# Substitutions in a minibinder against the mini-circle protein

The target was the mini-circle protein from the Terrabacteria group, or possibly one domain of it: MAATLADLGDDLANRRPDLPGANSAYVIVTHCLGVMEFWGGHVIADRAITRDRDAEFVAHGPVADLISRVRVQRTRLDADLASYDGAAPPRGSLDGRRREGDEEFTRTQGGVLMHIYEELAQHRGHLDLTADLVRKEHP

The starting binder had 80 residues: SWRELLLDIRKEIEKSLSKKERKKVRKKFKQFIELVEYSKKEGINSKRIKESVKNFLFGIYGEKGVELAEKQFKRNDELN

Predicted structure:
Amino acid sequence: MAATLADLGDDLANRRPDLPGANSAYVIVTHCLGVMEFWGGHVIADRAITRDRDAEFVAHGPVADLISRVRVQRTRLDADLASYDGAAPPRGSLDGRRREGDEEFTRTQGGVLMHIYEELAQHRGHLDLTADLVRKEHP
Amino acid sequence: SWRELLLDIRKEIEKSLSKKERKKVRKKFKQFIELVEYSKKEGINSKRIKESVKNFLFGIYGEKGVELAEKQFKRNDELN
């Protein structure tokens, strides 16, 4: 994620492809950080967090700031997992975020951790194509 | 076409899903298929698209999703 942001730079990372509804690379990475903070910090580790999911989808700014946040979030996730027990229930409240289809993965910390990895992989696919598209549109 | 390939994979994944899970998967696939089709139209390298598809499918169905993608890539190559 950080290398992709650094390669794009401030302008391209904040551009959306010419496809209706497409997210910029900046938005995609910001959302990934929110996923890690909520599910890793709050749900697995019962750490006090703040998250504004809607704001993630309109995020923009300098890539250097976002790269710094990526590095911090990776370190934070490692700390959040220090007391990890995959068979144990999640430590944090879901705050009514349990939606249809979430029941299986939210039963254990192991299910929640797998959800984090699945979300990151899914969005890595979006990020890579988004970066390629904006580079091609703005050489 | 990428749309047909991805829809075939979605159909296989849906065999193991509940009605509610299928609805979520179909929405996620629709969004991603549009991005893939657009990327192909814009001339993005086929190898790059395959990598992104595998990452997406891992996010949807784990290792089995990646295996399905690789099976479809091989079958598609044989038809071409």

The site was a helical stretch of the target from about E118 to E137, together with the loop residues D18, L19 and E100. From the binder's second helix, F32, L35 and Y38 lay against a patch formed by target L19, H126, L129 and L133. A loop carrying I44 led into the third helix, where R48 paired with target D132 and where S52, F56 and F58 followed the target helix toward A121.

All the structures and binding effects below, however plausible, were computed and not measured. Each trial was compared with the working design, meaning the best one up to that point. Substitutions always refer to the binder, while D18, L19 and residues numbered 100 or higher belong to the target.

## The second helix and its neighbours

Once E21R+Y38F+F58Q was made in trial 1, the binder was predicted to grip the target about as tightly as the starting design. R21 removed a like-charge approach to target E104. F38 still lay on D18, L19 and L133 but, lacking a hydroxyl, lost the hydrogen bonds to E137 and the D18 backbone. Q58 only grazed A121, and L35 lost contact with L19. The electrostatic relief may have offset these losses, or they may have mattered little. Nothing was carried forward.

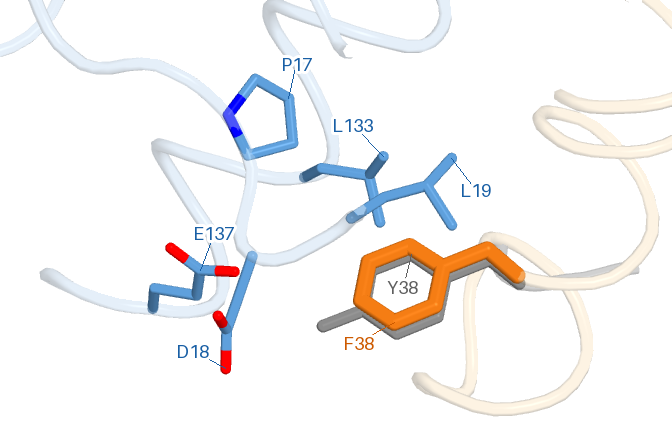
Y38F beside target D18, L19, L133 and E137, with the old side chain gray, the new one orange and target residues blue. Dashes in these pictures mark polar contacts in a single prediction; the description keeps to bonds found in a majority of the models.

Taken as a whole, the F32M+S39R+R48K variant of trial 2 was expected to bind less tightly than the working design. It had no reliable placement on the target, so only the old contacts offered clues. F32 had rested on H126 and L129, S39 had sat just off L129 and L133, and R48 had paired with D132. Losing the flat ring or putting a long, charged arginine beside the leucines could each have hurt.

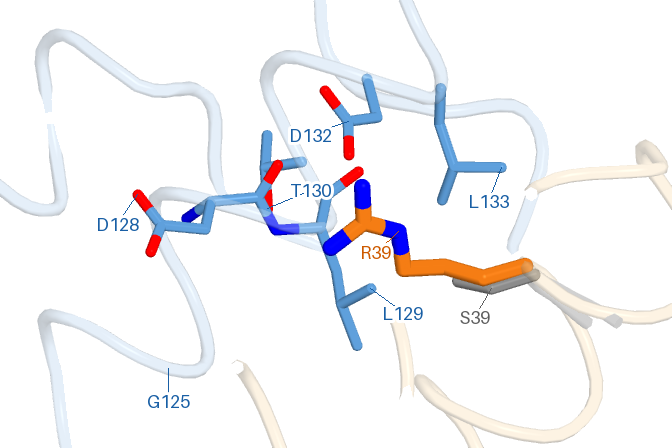
S39R laid onto the earlier design's pose, near target L129, D132 and L133.

Trial 3 brought a binder carrying L35N+G43Y+F58Y, which underperformed the working design in predicted binding. Again the complex could not be modelled with confidence. L35 had nestled among target L19, H126 and L129, where an asparagine amide would probably shed water without finding good partners. The tyrosines, one replacing a flexible loop glycine near K136 and one adding a hydroxyl near A121, could also have contributed.

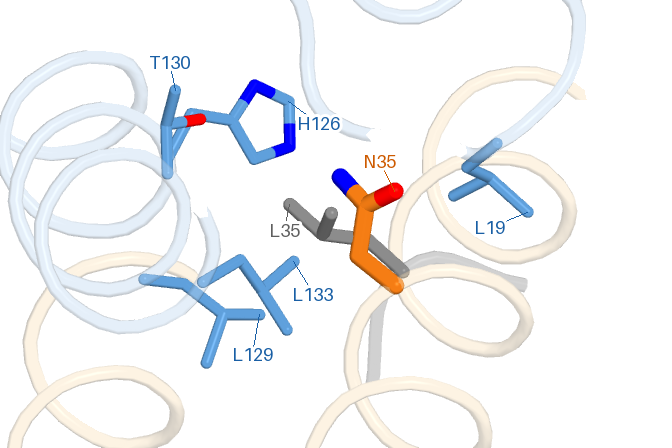
L35N among target L19, H126, L129 and L133.

What K20I produced in trial 4 was essentially unaltered predicted binding. Lysine and isoleucine both leaned on target E100, which suggested that this peripheral contact did not need a positive charge. K20 stayed.

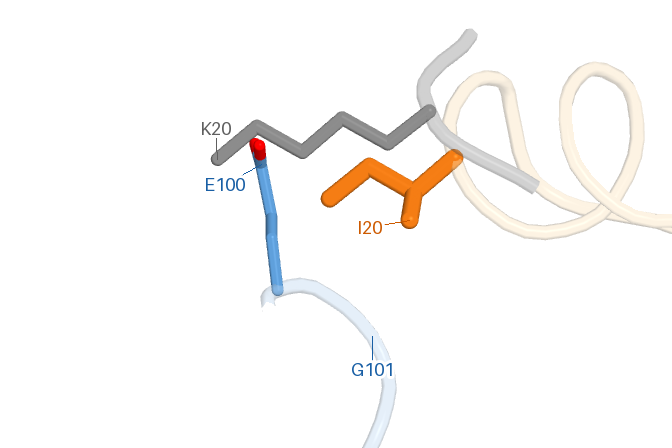
K20I next to target E100 and G101.

The thing to know about E42R+R48K+F58L, trial 5, was that it left the modelled interaction about as strong as before. R42 turned a like-charge approach to target E137 into a salt bridge. K48 kept the bridge to D132 without the close approach to R135, and L58 reached Y117 as well as A121. These changes looked favorable, so the contacts did not explain the tie. The starting sequence remained the working design.

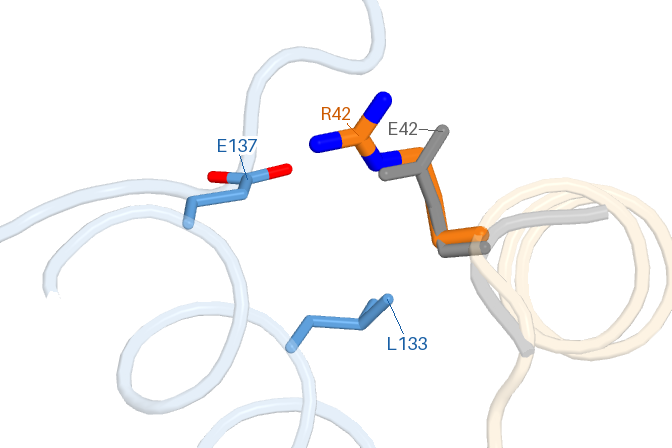
E42R with target L133 and E137.

## The connecting loop and the leucine patch

With V36A+I44R+I60L in place in trial 6, the binder was predicted to hold the target more loosely, and no dependable pose emerged. V36 and I60 had only brushed L129 and Q122, respectively, whereas I44 had sat against D132 and L133. Arginine might seem a good partner for D132, but it would replace a compact, branched hydrophobe beside L133. That made I44R a plausible cause, although the other two could have disturbed the binder's own packing.

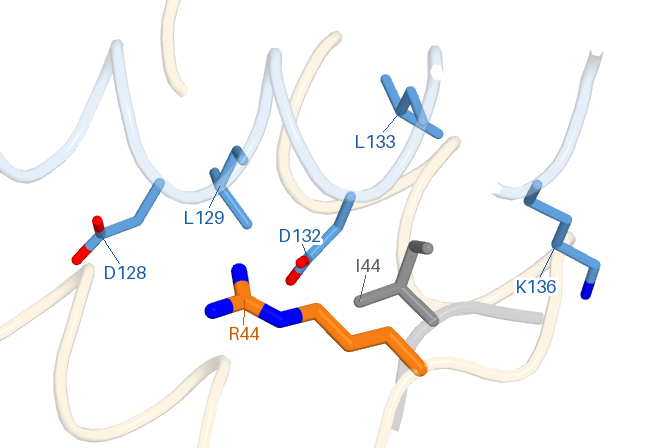
I44R near target L129, D132, L133 and K136.

Taken alone, L35F in trial 7 was expected to bind less tightly than the working design. The variant had no convincing position on the target. Since nothing else changed, the loss belonged to position 35. Phenylalanine is hydrophobic too, so the space among L19, H126 and L129 apparently called for something of leucine's size and shape.

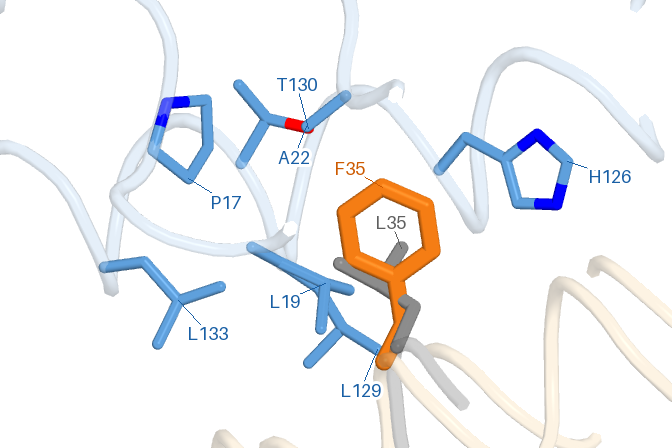
L35F surrounded by target L19, H126, L129 and L133.

## The third helix and the contacts around position 38

Trial 8 gave the binder E42K+S52A+N55H, and it outperformed the working design in predicted binding. K42 kept the contact with L133 and removed the negative charge near E137. A52 lay on G125 and L129 as serine had, but alanine favors helices and has no hydroxyl to bury. H55 settled against R124, where asparagine had merely skimmed the surface, and F32 gained contact with G125. Any of the three could have helped, and all entered the working design.

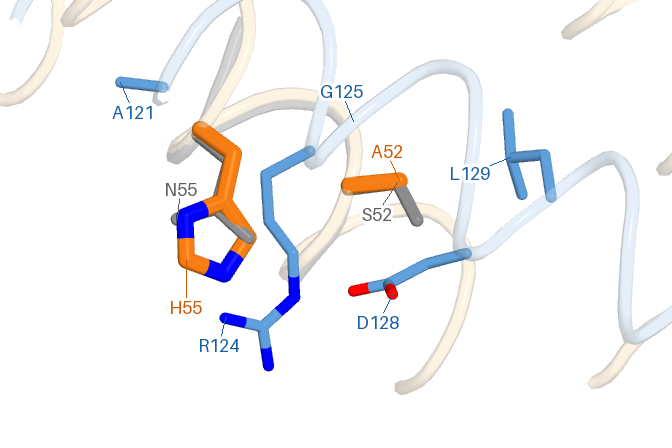
N55H and S52A facing target R124, G125, D128 and L129.

What E34L+F58V+G59Y produced in trial 9 was far weaker predicted binding, with no trustworthy model of the complex. E34 had hardly reached L19, while F58 had been resting on Y117 and A121. G59 had lain close to E118, A121 and Q122, where a tyrosine ring might not fit. Valine at 58 also has less reach and suits a helix poorly. The set was dropped.

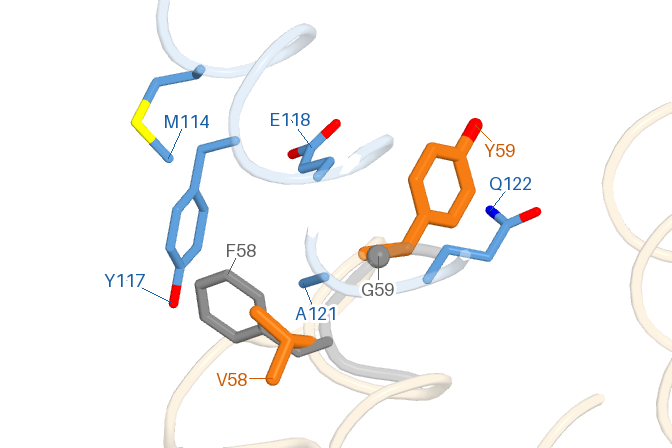
G59Y and F58V opposite target Y117, E118, A121 and Q122.

The point about E34L+I49Y+F56M, trial 10, was that it greatly weakened the modelled interaction. No pose was reliable enough to inspect. Methionine removed the ring that had lain on Q122, and tyrosine added bulk where I49 had only just met L129. E34L appeared in both this trial and the previous one, but never alone, so its share of the loss remained unknown.

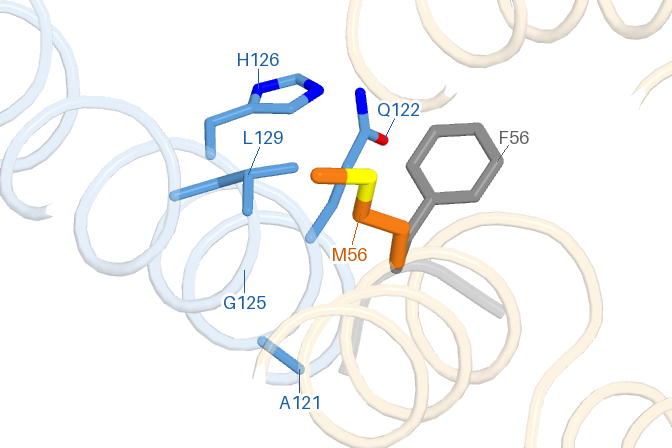
F56M near target Q122, G125, H126 and L129.

Once E34Q+Y38H+F56W was made in trial 11, the binder was predicted to grip the target more tightly than the working design. W56 kept the contact with Q122, extended onto H126 and hydrogen-bonded to it, as an indole can and a phenyl ring cannot. H38 retained tyrosine's packing and its hydrogen bond to E137. It also bonded to the D18 backbone, a link Y38 had made at the start but lacked in the working design. Q34 stayed marginal to L19, and K42 gained contact with E137.

Against that, K28 lost its salt bridge to E119 and its packing on Q122, and F32 came away from G125. The two new rings offered the readiest explanation for the net gain, though neither was tested alone. All three substitutions were kept.

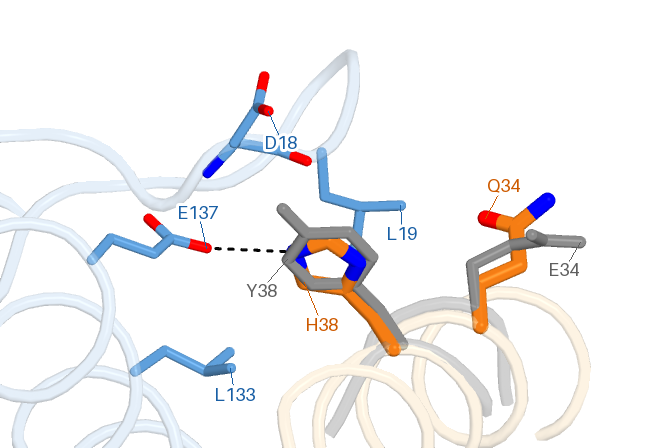
Y38H and E34Q with target D18, L19, L133 and E137.

## The interface margins and outlying positions

Considered together, the substitutions E4K+K24L+V53I+Q72H of trial 12 were expected to give tighter binding. None of the new side chains touched the target steadily, and L24 even gave up the salt bridge from K24 to target D102. The contacts therefore did not account for the gain, which may have arisen within the binder's fold. All four were carried forward.

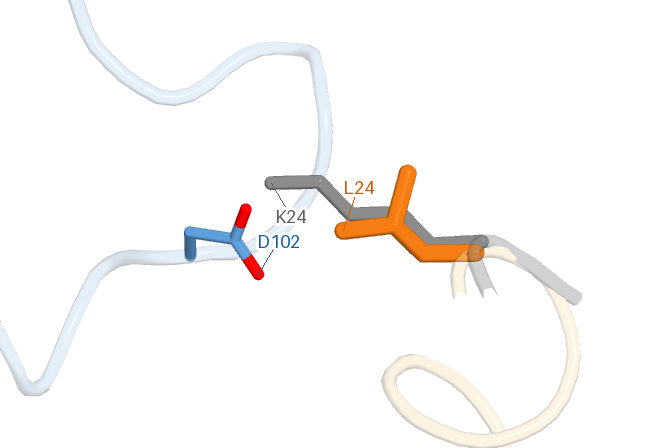
K24L near target D102.

In trial 13 the binder carried N45R+S46P+F58L and beat the working design in predicted binding. Positions 45 and 46 had no lasting target contact before or after, although proline often suits the start of a helix and may have steadied the third one. L58 added Y117 to the existing contact with A121. F58L had also been part of the tie in trial 5, so it could not simply take the credit. This variant became the working design.

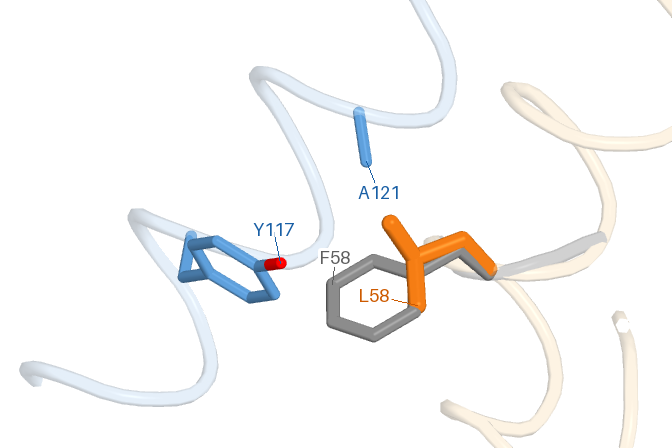
F58L against target Y117 and A121.

## The central patch and its flanks

What L35F+H38R+H55D produced in trial 14 was much weaker predicted binding. F35 added L133 to leucine's contacts, but trial 7 had already suggested that the ring was a poor fit. R38 formed a salt bridge with D18 while giving up the hydrogen bond to E137. D55 lost the packing on R124 and brought a negative charge near D128.

Elsewhere, K42 touched K136 but lost its D18 salt bridge and its E137 contact, and the G59 backbone no longer bonded to Q122. The new contacts apparently came at the expense of better ones.

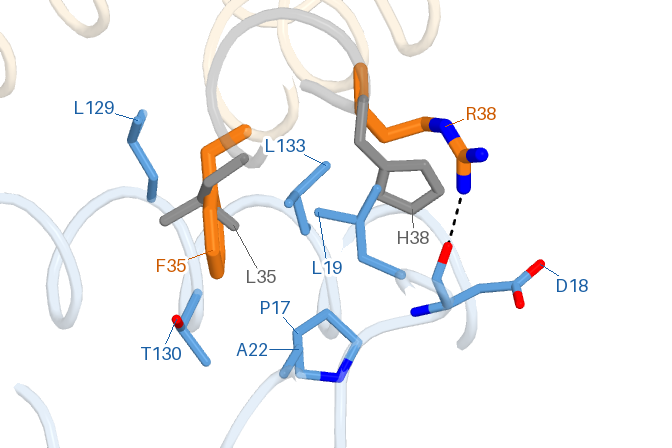
L35F and H38R near target D18, L19, L129 and L133.

The thing to know about L35H, trial 15, was that it sharply weakened the predicted interaction. H35 still touched L19 and L129 but no longer H126. W56 also lost its hydrogen bond to H126, while K28 gained one to Q122. A polar ring seemed to suit this largely hydrophobic spot badly, and its effect reached the neighbouring helix. L35 stayed.

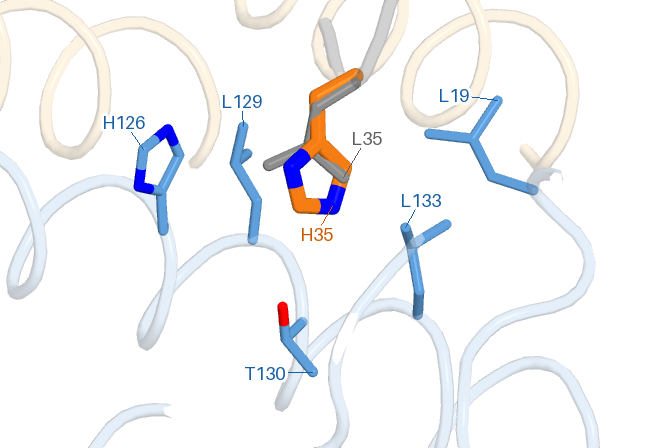
L35H among target L19, H126, L129 and L133.

After K20R+I44R+L58I was introduced in trial 16, the binder was predicted to hold the target far more loosely, and its placement was uncertain. K20R near E100 and L58I near Y117 and A121 were chemically modest changes. I44R replaced a side chain that had been packed against D132, L133 and K136. Its recurrence from trial 6 strengthened the suspicion that arginine did not suit this position, without isolating it.

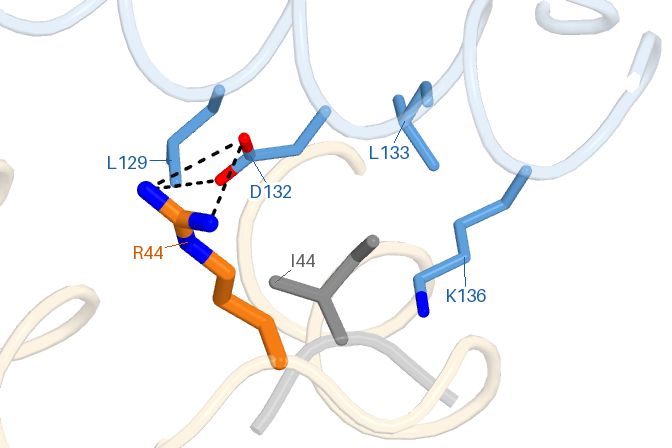
I44R beside target L129, D132, L133 and K136.

## The binder's tail, loop and helix faces

On its own, D77P in trial 17 was expected to bind more tightly than the working design. Neither residue made steady contact with the target from this loop near the C-terminus, so the interface offered no explanation. Proline may have restrained the tail, or removing the charge may have helped indirectly. The substitution was kept.

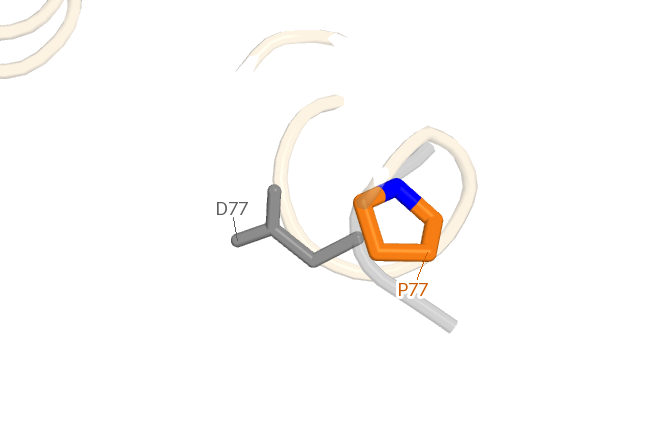
D77P, with no target residue close enough to be drawn.

Trial 18 presented a binder carrying F32D+S39T+K42R+G59R, which fell far short of the working design in predicted binding. It yielded no credible pose. Aspartate put a charge where F32 had covered H126 and L129, and arginine added bulk where the G59 backbone had bonded to Q122. Those seemed likelier causes than S39T near L129 and L133, or K42R near D18 and E137, particularly as R42 had been tolerated in trial 5.

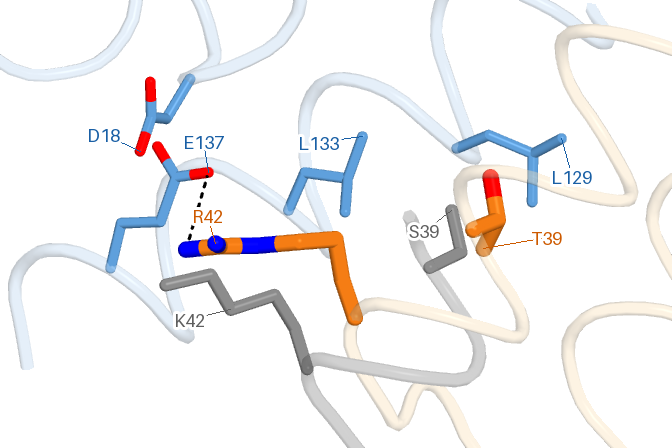
K42R and S39T near target D18, L129, L133 and E137.

What K28Q+S39Y+G43L+H55L produced in trial 19 was far weaker predicted binding. Y39 lay on L129, D132 and L133 and hydrogen-bonded to D132, while L43 reached D132 and K136. L55 added G125 to the R124 contact, and Q28 remained marginal to Q122. R45 also paired with D132, and R48 touched D128.

However, I44 lost its hold on D132, L133 and K136. The bulkier residues at 39 and 43 probably displaced it, and the added contacts did not appear to compensate.

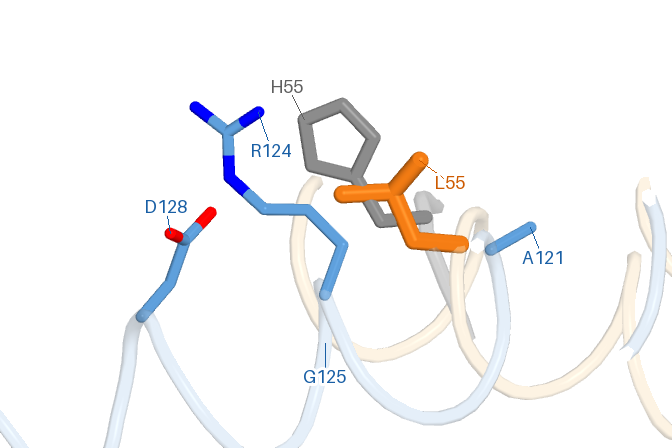
H55L facing target A121, R124, G125 and D128.

## What the target wanted from a binder

The best design came from trial 17, combining the substitutions of trials 8, 11, 12 and 13 with D77P. It had a confidently modelled interface and was predicted to bind far better than the starting design.

Its sequence was: SWRKLLLDIRKEIEKSLSKKERKLVRKKFKQFIQLVEHSKKKGIRPKRIKEAIKHWLLGIYGEKGVELAEKHFKRNPELN

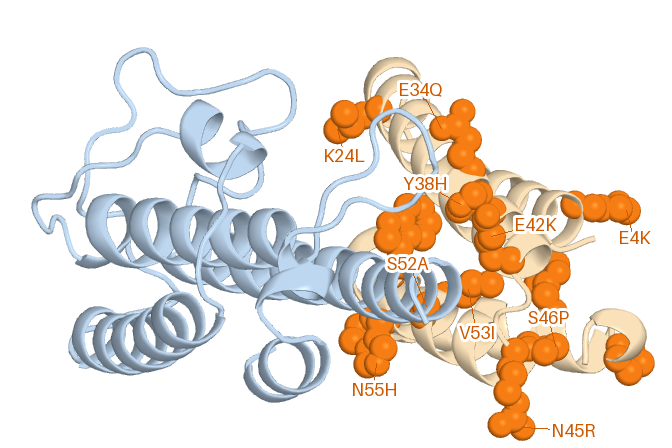
The whole final complex, with the target pale blue, the binder pale orange and side chains that differ from the start as orange spheres.

The predictions favored a closely fitted hydrophobic core over target L19, H126, L129 and L133. Leucine at binder position 35 had the clearest support, since phenylalanine and histidine each lowered predicted binding alone. An aromatic residue at 32 and a compact hydrophobe at 44 also seemed important, though both were only changed in combinations.

Around that core, the favored design used rings that could both pack and hydrogen-bond: H38 with D18 and E137, and W56 with H126. K42 paired with D18 and R48 with D132. Along the target helix, a small A52 lay over G125, H55 met R124, L58 met A121, and G59 and I60 sat against Q122. K20 paired with E100 but could be replaced, and several gains came from positions off the interface.

The predictions argued against polar or oversized residues at 35. More tentatively, they disfavored charge at 32 and 44, an acid at 55 near D128, and bulky side chains at 39, 43 and 59. Extra contacts were not rewarded when they came with the loss of the established packing and hydrogen bonds.